Binder design against a bacterial DUF4440 domain-containing protein

A proline, set in a loop between two strands, marked this site on a bacterial DUF4440 domain-containing protein. Valines and a glycine lay around it, with acidic residues nearby. The binder was a helical minibinder of 93 residues. All structures and binding outcomes here came from computation rather than measurement.

Target: MPKGRIRRWYTALALALAGCAGAPTPDAPFEETLAAHIQAIQNRDLAALEATITADDELVLIFPGGQRTTTREEYLAFHREWFASDTWTMSFERVGVIEGRDFAVAMVRTLYEDVQDGVPVQSRSWLTLTFRNENGRWALFHDQNTRIP

Starting binder: DVLREKADRVRARLASGDDWHYATIFRYFIKKARKGISPEKLSAFLDSLEADPSLTPVEMLQRTFEFLEENLGDKIDKEQFKRLLEYAREREQ

Modelled complex:
Amino acid sequence: MPKGRIRRWYTALALALAGCAGAPTPDAPFEETLAAHIQAIQNRDLAALEATITADDELVLIFPGGQRTTTREEYLAFHREWFASDTWTMSFERVGVIEGRDFAVAMVRTLYEDVQDGVPVQSRSWLTLTFRNENGRWALFHDQNTRIP
Amino acid sequence: DVLREKADRVRARLASGDDWHYATIFRYFIKKARKGISPEKLSAFLDSLEADPSLTPVEMLQRTFEFLEENLGDKIDKEQFKRLLEYAREREQ
Repeated sequence: MPKGRIRRWYTALALALAGCAGAPTPDAPFEETLAAHIQAIQNRDLAALEATITADDELVLIFPGGQRTTTREEYLAFHREWFASDTWTMSFERVGVIEGRDFAVAMVRTLYEDVQDGVPVQSRSWLTLTFRNENGRWALFHDQNTRIP
Repeated sequence: DVLREKADRVRARLASGDDWHYATIFRYFIKKARKGISPEKLSAFLDSLEADPSLTPVEMLQRTFEFLEENLGDKIDKEQFKRLLEYAREREQ
């Protein structure tokens, strides 16, 4: 029973466990990233919004009417255009959070208010925002809106 | 933000019952006011609305338009604001 063989096994296991320690702890608590994401929308701040989304090319956005986009570029293009309008206000009420180590989901109730050609407009939606831990940064990669009749 | 809280109280008064449209019009008016009018002037204006509980929603909106017109003049889209007031008047019963 060679001692060196057992010692080499435990060494390899220790290195494997160290190599599987997982992604680093996020730089900020999820609640801070969620608040920053919401504030970026309320403030029409595209750069601040971009800091809270995935760096990956895939980012799903589902609109209240059921249309969807699947790319980061489409997500930013939509918000760039939407932020150029100054007639709307959006209010957010967080109703639930499910937070794990690598993923987090926020459910938010939204109130959209606008004026269009002399007519007030109001709309309510559920907003489900799904984030993942991207190397120590919470990053949105799935954004779903469901209209509340 | 104390100013936002005052505006929200006035807006809540406008949203009583089933008539959300007065509150939404008021939000649009106050959003323009917050961008172009000093916080002190806007606060005093909001206090003046709260001080008179007998004002109807349309009277409150009319006073708000007059306040915006006096302080912002040509910096607001007066036609849009007038159409919103007409919308509110048409629904008043």

At the start, binder helix 2 lay against the target's P120 and the neighbouring strands, helix 5 met the loop from V115 to P120, and helix 1 reached the target's E113. Each step was compared with the parent sequence, meaning the best design up to that point.

Step 1. With R11→F in helix 1 and I25→V in helix 2, the modelled interface deteriorated. R11 had formed a salt bridge with the target's E113, which phenylalanine only grazed, while the smaller V25 still rested on the target's P120. The lost charge pair was a plausible cause, though neither substitution was tested alone.

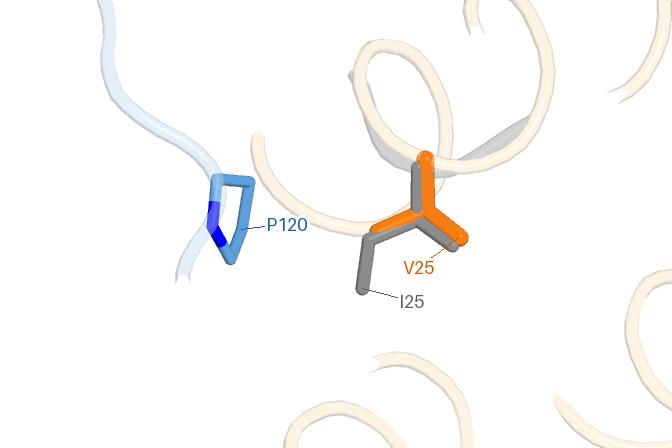
I25→V beside target P120, with the old side chain gray, the new one orange and target residues blue. Here and below, any dashes link polar atoms that lie close in one sampled model; the text counts only contacts that most of the models share.

Step 2. R11→H with W20→S came out behind in the prediction. Histidine still met target E113, through packing and a hydrogen bond instead of a salt bridge. In helix 2, the broad ring of W20 had covered target P120, V121 and Q122, whereas serine only brushed Q122. New hydrogen bonds elsewhere apparently did not compensate.

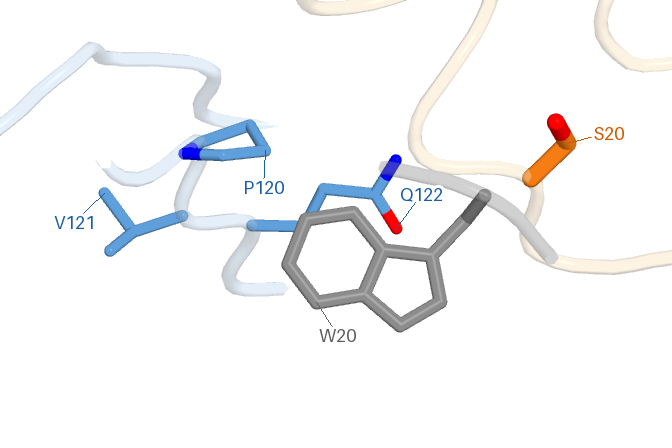
W20→S with target P120, V121 and Q122.

Step 3. Y87→M, in helix 5, scored far below the parent sequence. The tyrosine had lain against target V119 and P120, and with methionine the binder could not be placed reliably. This lone substitution suggested that a flexible hydrophobic chain could not stand in for the flat aromatic ring.

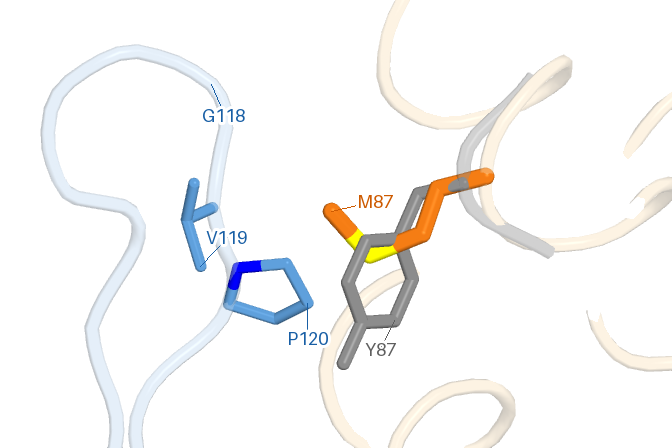
Y87→M with target G118, V119 and P120.

Step 4. The variant carrying L3→S, W20→Q and Q80→E was expected to be a weaker binder. Position 3, in helix 1, had no lasting contact either way. Q20 kept target Q122 but gave up P120 and V121, and E80, in helix 5, lacked the glutamine's hydrogen bond to the backbone of target G118. Either loss may have contributed.

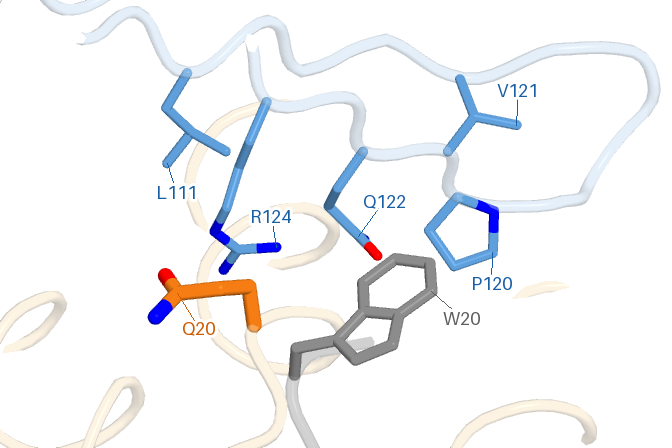
W20→Q with target L111, P120, V121, Q122 and R124.

Step 5. K32→Q in helix 2 and Q80→L improved the modelled interface. Position 32 traded a salt bridge with target D86 for a hydrogen bond, and binder K31 took up the salt bridge. L80 lost the bond to target G118 and lay lightly against T87, V115, D117 and G118, so that bond appeared dispensable. Both substitutions were carried forward, their separate effects unknown.

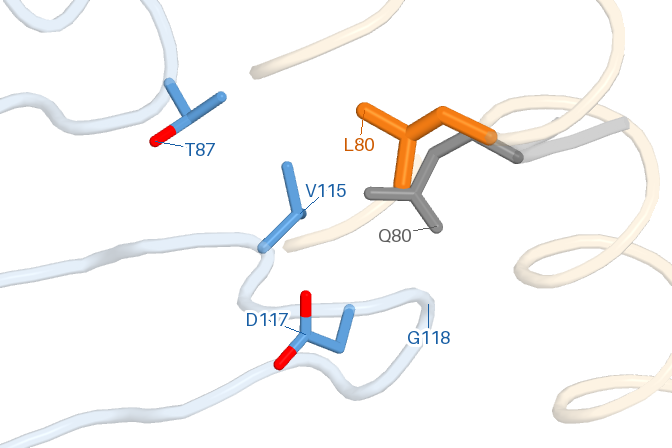
Q80→L with target T87, V115, D117 and G118.

Step 6. R83→N with L84→Q, both in helix 5, came out far behind in the prediction, with no dependable binding pose. R83 had only skimmed target D117 and G118, but L84 had sat against V115 and G118. A polar amide probably suited that nonpolar patch poorly, although the change at 83 could have contributed.

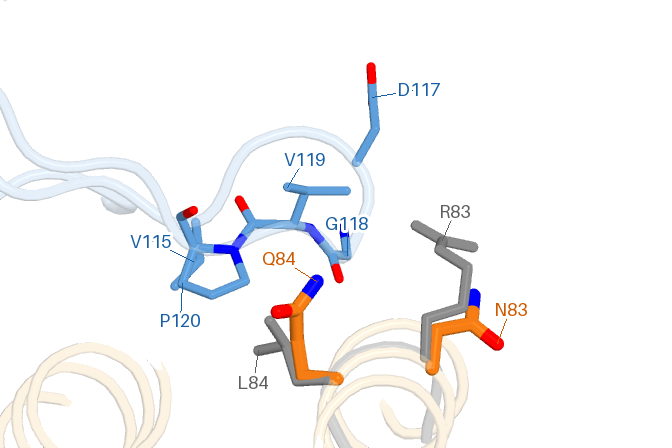
L84→Q and R83→N, overlaid on the parent's pose, with target V115, D117, G118, V119 and P120.

Step 7. F81→A, in helix 5, scored above the parent sequence and was kept. Neither side chain made steady contact with the target, and binder K31 lost its salt bridge to target D86, so the contacts did not explain the gain. A change in the binder's internal packing was one possibility.

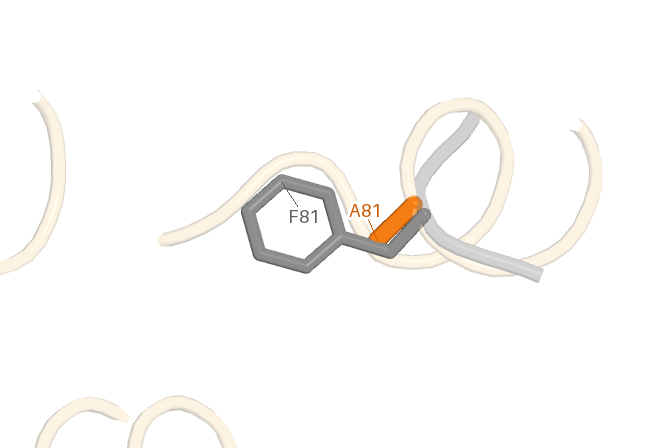
F81→A, with no target residue close enough to be drawn.

Step 8. Under I25→M, R83→M and L84→H, the modelled interface deteriorated sharply, and no convincing pose remained. I25 had rested on target P120 and L84 on V115 and G118, while R83 was marginal. Replacing both branched hydrophobic side chains may have spoiled the fit around the loop.

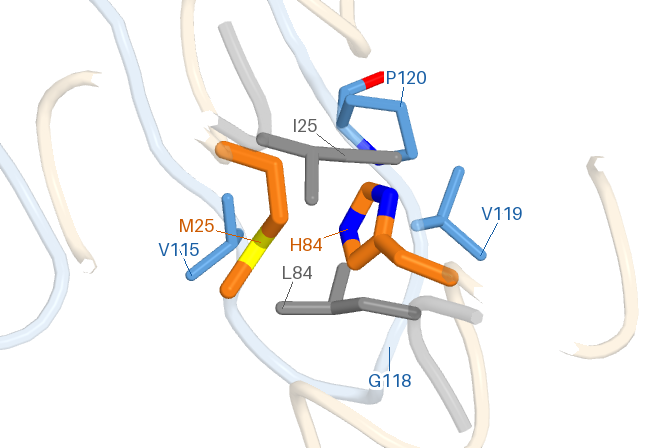
L84→H and I25→M, overlaid on the parent's pose, with target V115, G118, V119 and P120.

Step 9. T24→V and K31→R in helix 2, together with R83→K, came out ahead in the prediction. Valine, similar in shape to threonine, kept the packing on target E113 and P120 without the hydrogen bond to E113. R31 formed a salt bridge with target D86 despite remaining near the positive R44, and K83 stayed peripheral. The more hydrophobic contact or the charge pair could have helped, and all three substitutions entered the parent sequence.

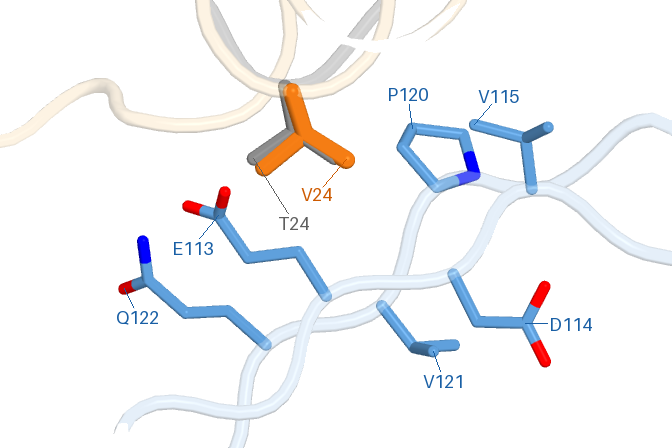
T24→V with target E113, D114, V115, P120, V121 and Q122.

Step 10. W20→I, H21→V and L80→T gave what was expected to be a much weaker binder, with an uncertain pose. In helix 2, W20 and H21 had both leaned on target P120, while L80 made only light contacts. Smaller aliphatic side chains perhaps could not cover the proline as the rings had.

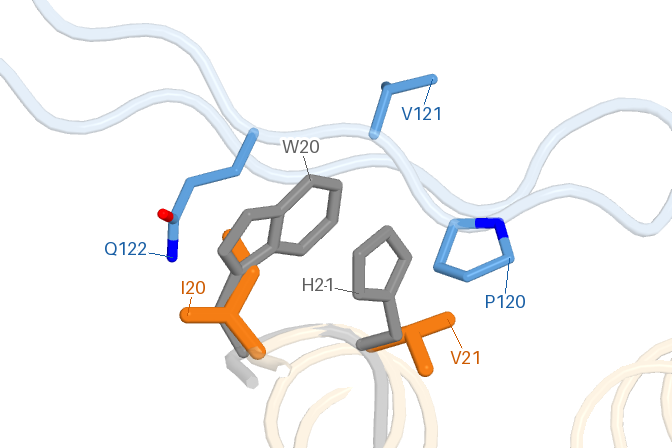
W20→I and H21→V, overlaid on the parent's pose, with target P120, V121 and Q122.

Step 11. H21→E alone scored below the parent sequence. Glutamate still lay against target P120, so contact itself was not enough. A carboxylate was presumably a poorer partner than histidine for a nonpolar ring on an acidic surface.

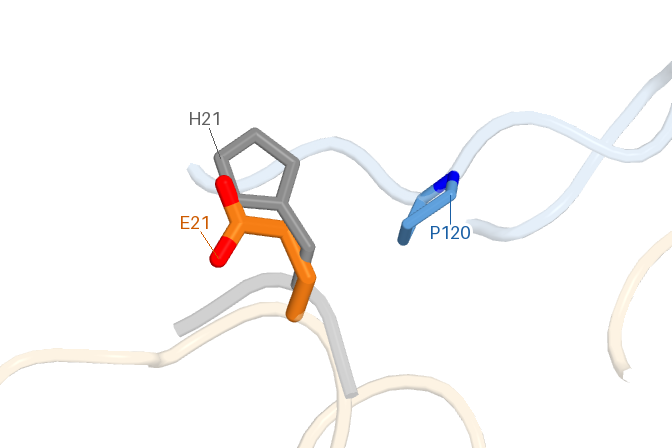
H21→E with target P120.

Step 12. W20→N with L84→Q fell far behind in the prediction. N20 left target P120 and V121, only grazing Q122 and R124. Q84 still met target V115 and G118, but with a polar side chain. A new salt bridge from binder K83 to target D117 apparently could not offset the loss of hydrophobic cover.

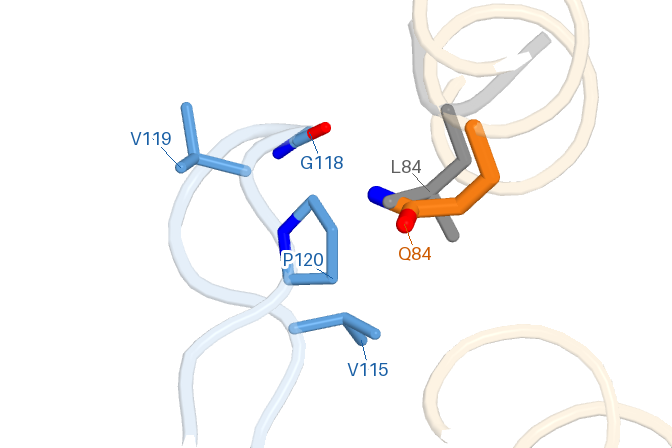
L84→Q with target V115, G118, V119 and P120.

Step 13. L80→E with K83→Y made the modelled interface deteriorate markedly. E80 hydrogen-bonded to the backbone of target G118 but lay against D117, where like charges may have repelled. Y83 remained marginal. Binder R31 also lost its salt bridge to target D86, and binder Y87 its contact with target V119.

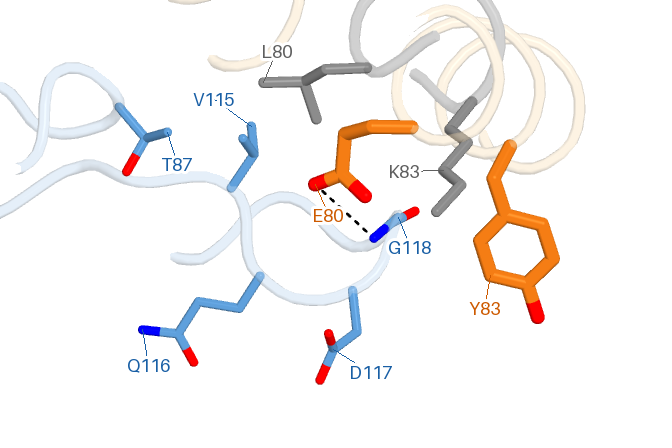
L80→E and K83→Y with target T87, V115, Q116, D117 and G118.

Step 14. R27→Q, in helix 2, scored about level with the parent sequence and was not kept. The arginine had packed against target T89 and E113, hydrogen-bonded to S91 and formed a salt bridge with E113. Glutamine retained only T89, but binder R11 paired with target E113, which may have made up the difference.

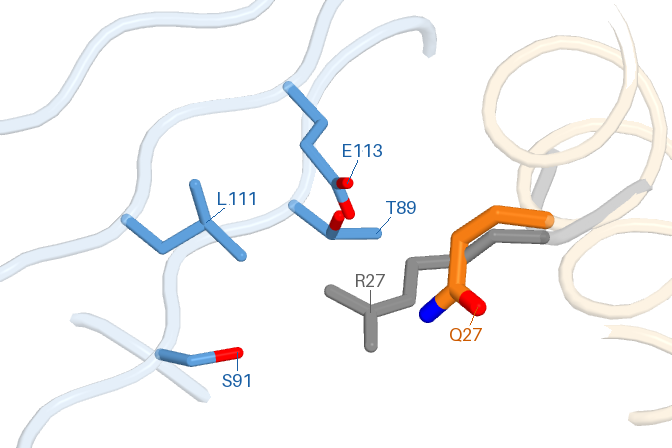
R27→Q with target T89, S91, L111 and E113.

Step 15. With Q32→G and L84→I, the design was expected to be a far weaker binder and had no reliable pose. Q32 had by then only brushed target D86, but glycine can destabilize a helix. Isoleucine, though as hydrophobic as leucine, branches nearer the backbone and may have fitted target V115 and G118 poorly.

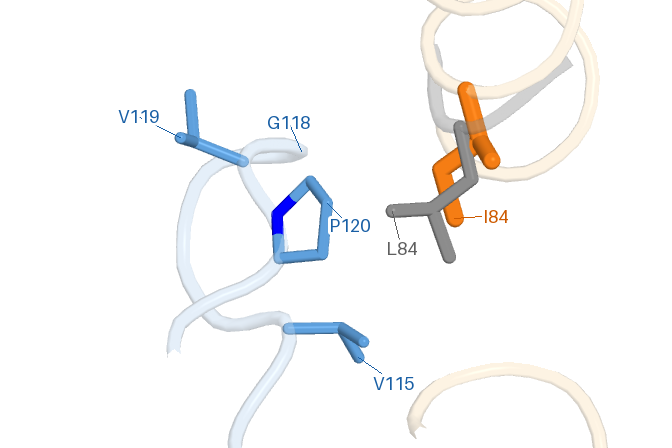
L84→I, overlaid on the parent's pose, with target V115, G118, V119 and P120.

Step 16. W20→E, Y28→V and L84→Y scored far below the parent sequence, leaving the binder's placement in doubt. Y28, in helix 2, had covered target T87 and V115. Shrinking it, putting a charge by target P120 and adding bulk by G118 were all plausible causes that could not be separated.

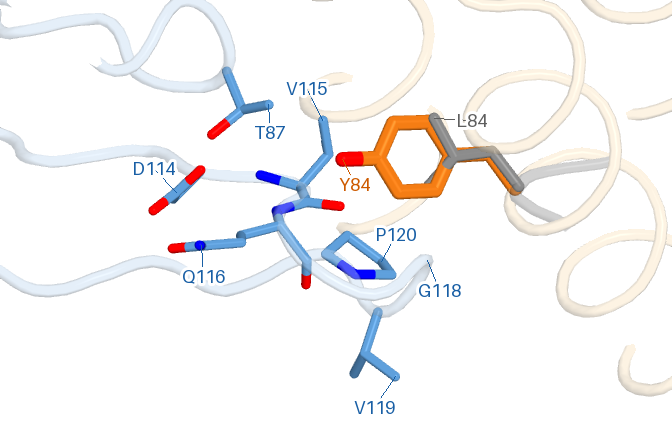
L84→Y, overlaid on the parent's pose, with target T87, D114, V115, Q116, G118, V119 and P120.

Step 17. H21→E, V24→T and R27→N came out far behind in the prediction. E21, already unfavorable alone, stayed on target P120. T24 and N27 both hydrogen-bonded to target E113, but position 27 lost T89 and S91. Binder R31 also parted from target D86, and binder Y87 from target V119. New salt bridges from binder R11 and K83 evidently did not repay these changes.

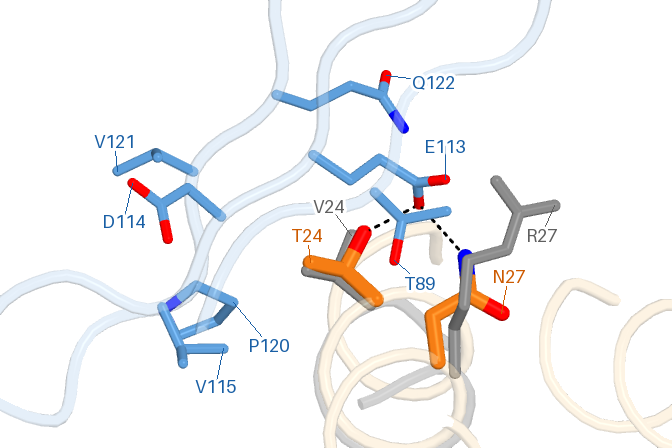
V24→T and R27→N with target T89, E113, D114, V115, P120, V121 and Q122.

Step 18. I37→V left the modelled interface essentially unchanged and was not adopted. Neither side chain at this binder loop position held a steady contact with the target, consistent with a neutral result.

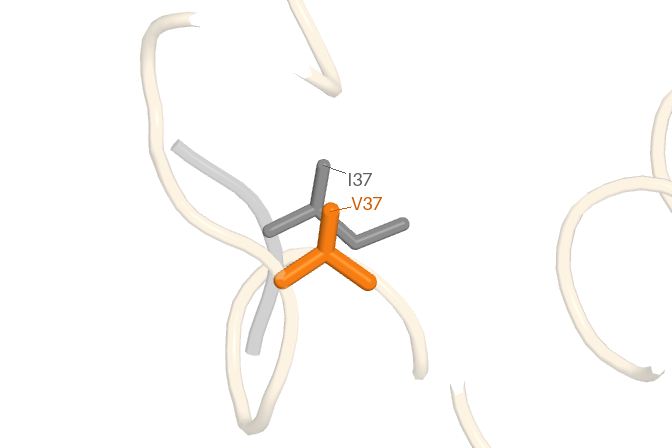
I37→V, with no target residue close enough to be drawn.

The best design overall came from step 9 and carried T24→V, K31→R, K32→Q, Q80→L, F81→A and R83→K. It came out far ahead of the start in the prediction, with a confidently modelled interface.

Final binder: DVLREKADRVRARLASGDDWHYAVIFRYFIRQARKGISPEKLSAFLDSLEADPSLTPVEMLQRTFEFLEENLGDKIDKELAKKLLEYAREREQ

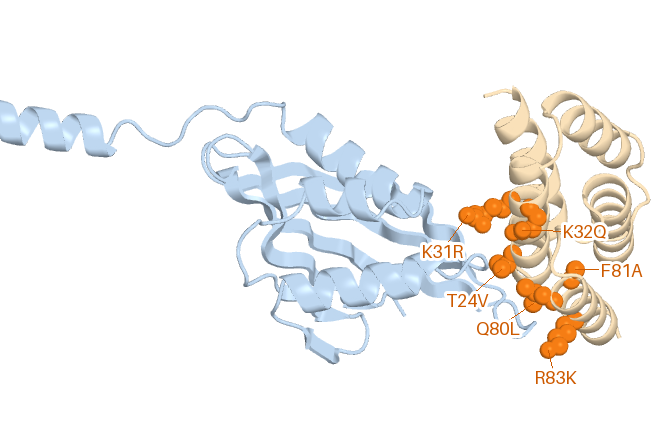
The whole final complex, with the target pale blue, the binder pale orange and side chains that differ from the start as orange spheres.

The predictions favored enclosing target P120 with rings and hydrophobic side chains: binder W20, H21, V24, I25 and Y87. Binder Y28 and L84 covered target V115 beside it. Single substitutions supported tyrosine over methionine at 87 and histidine over glutamate at 21. Every variant replacing W20 or L84 fared worse, though always alongside other substitutions.

Around that core, the favored design set positive side chains against the target's acids, with binder R27 at E113 and binder R31 and K35 at D86, although position 27 tolerated glutamine. It also had leucine at 80 and alanine at 81, the latter for unexplained reasons. The predictions argued for avoiding glutamate near target P120 and probably D117, shrinking the aromatic residues, and trading nonpolar cover of the loop for extra hydrogen bonds or salt bridges.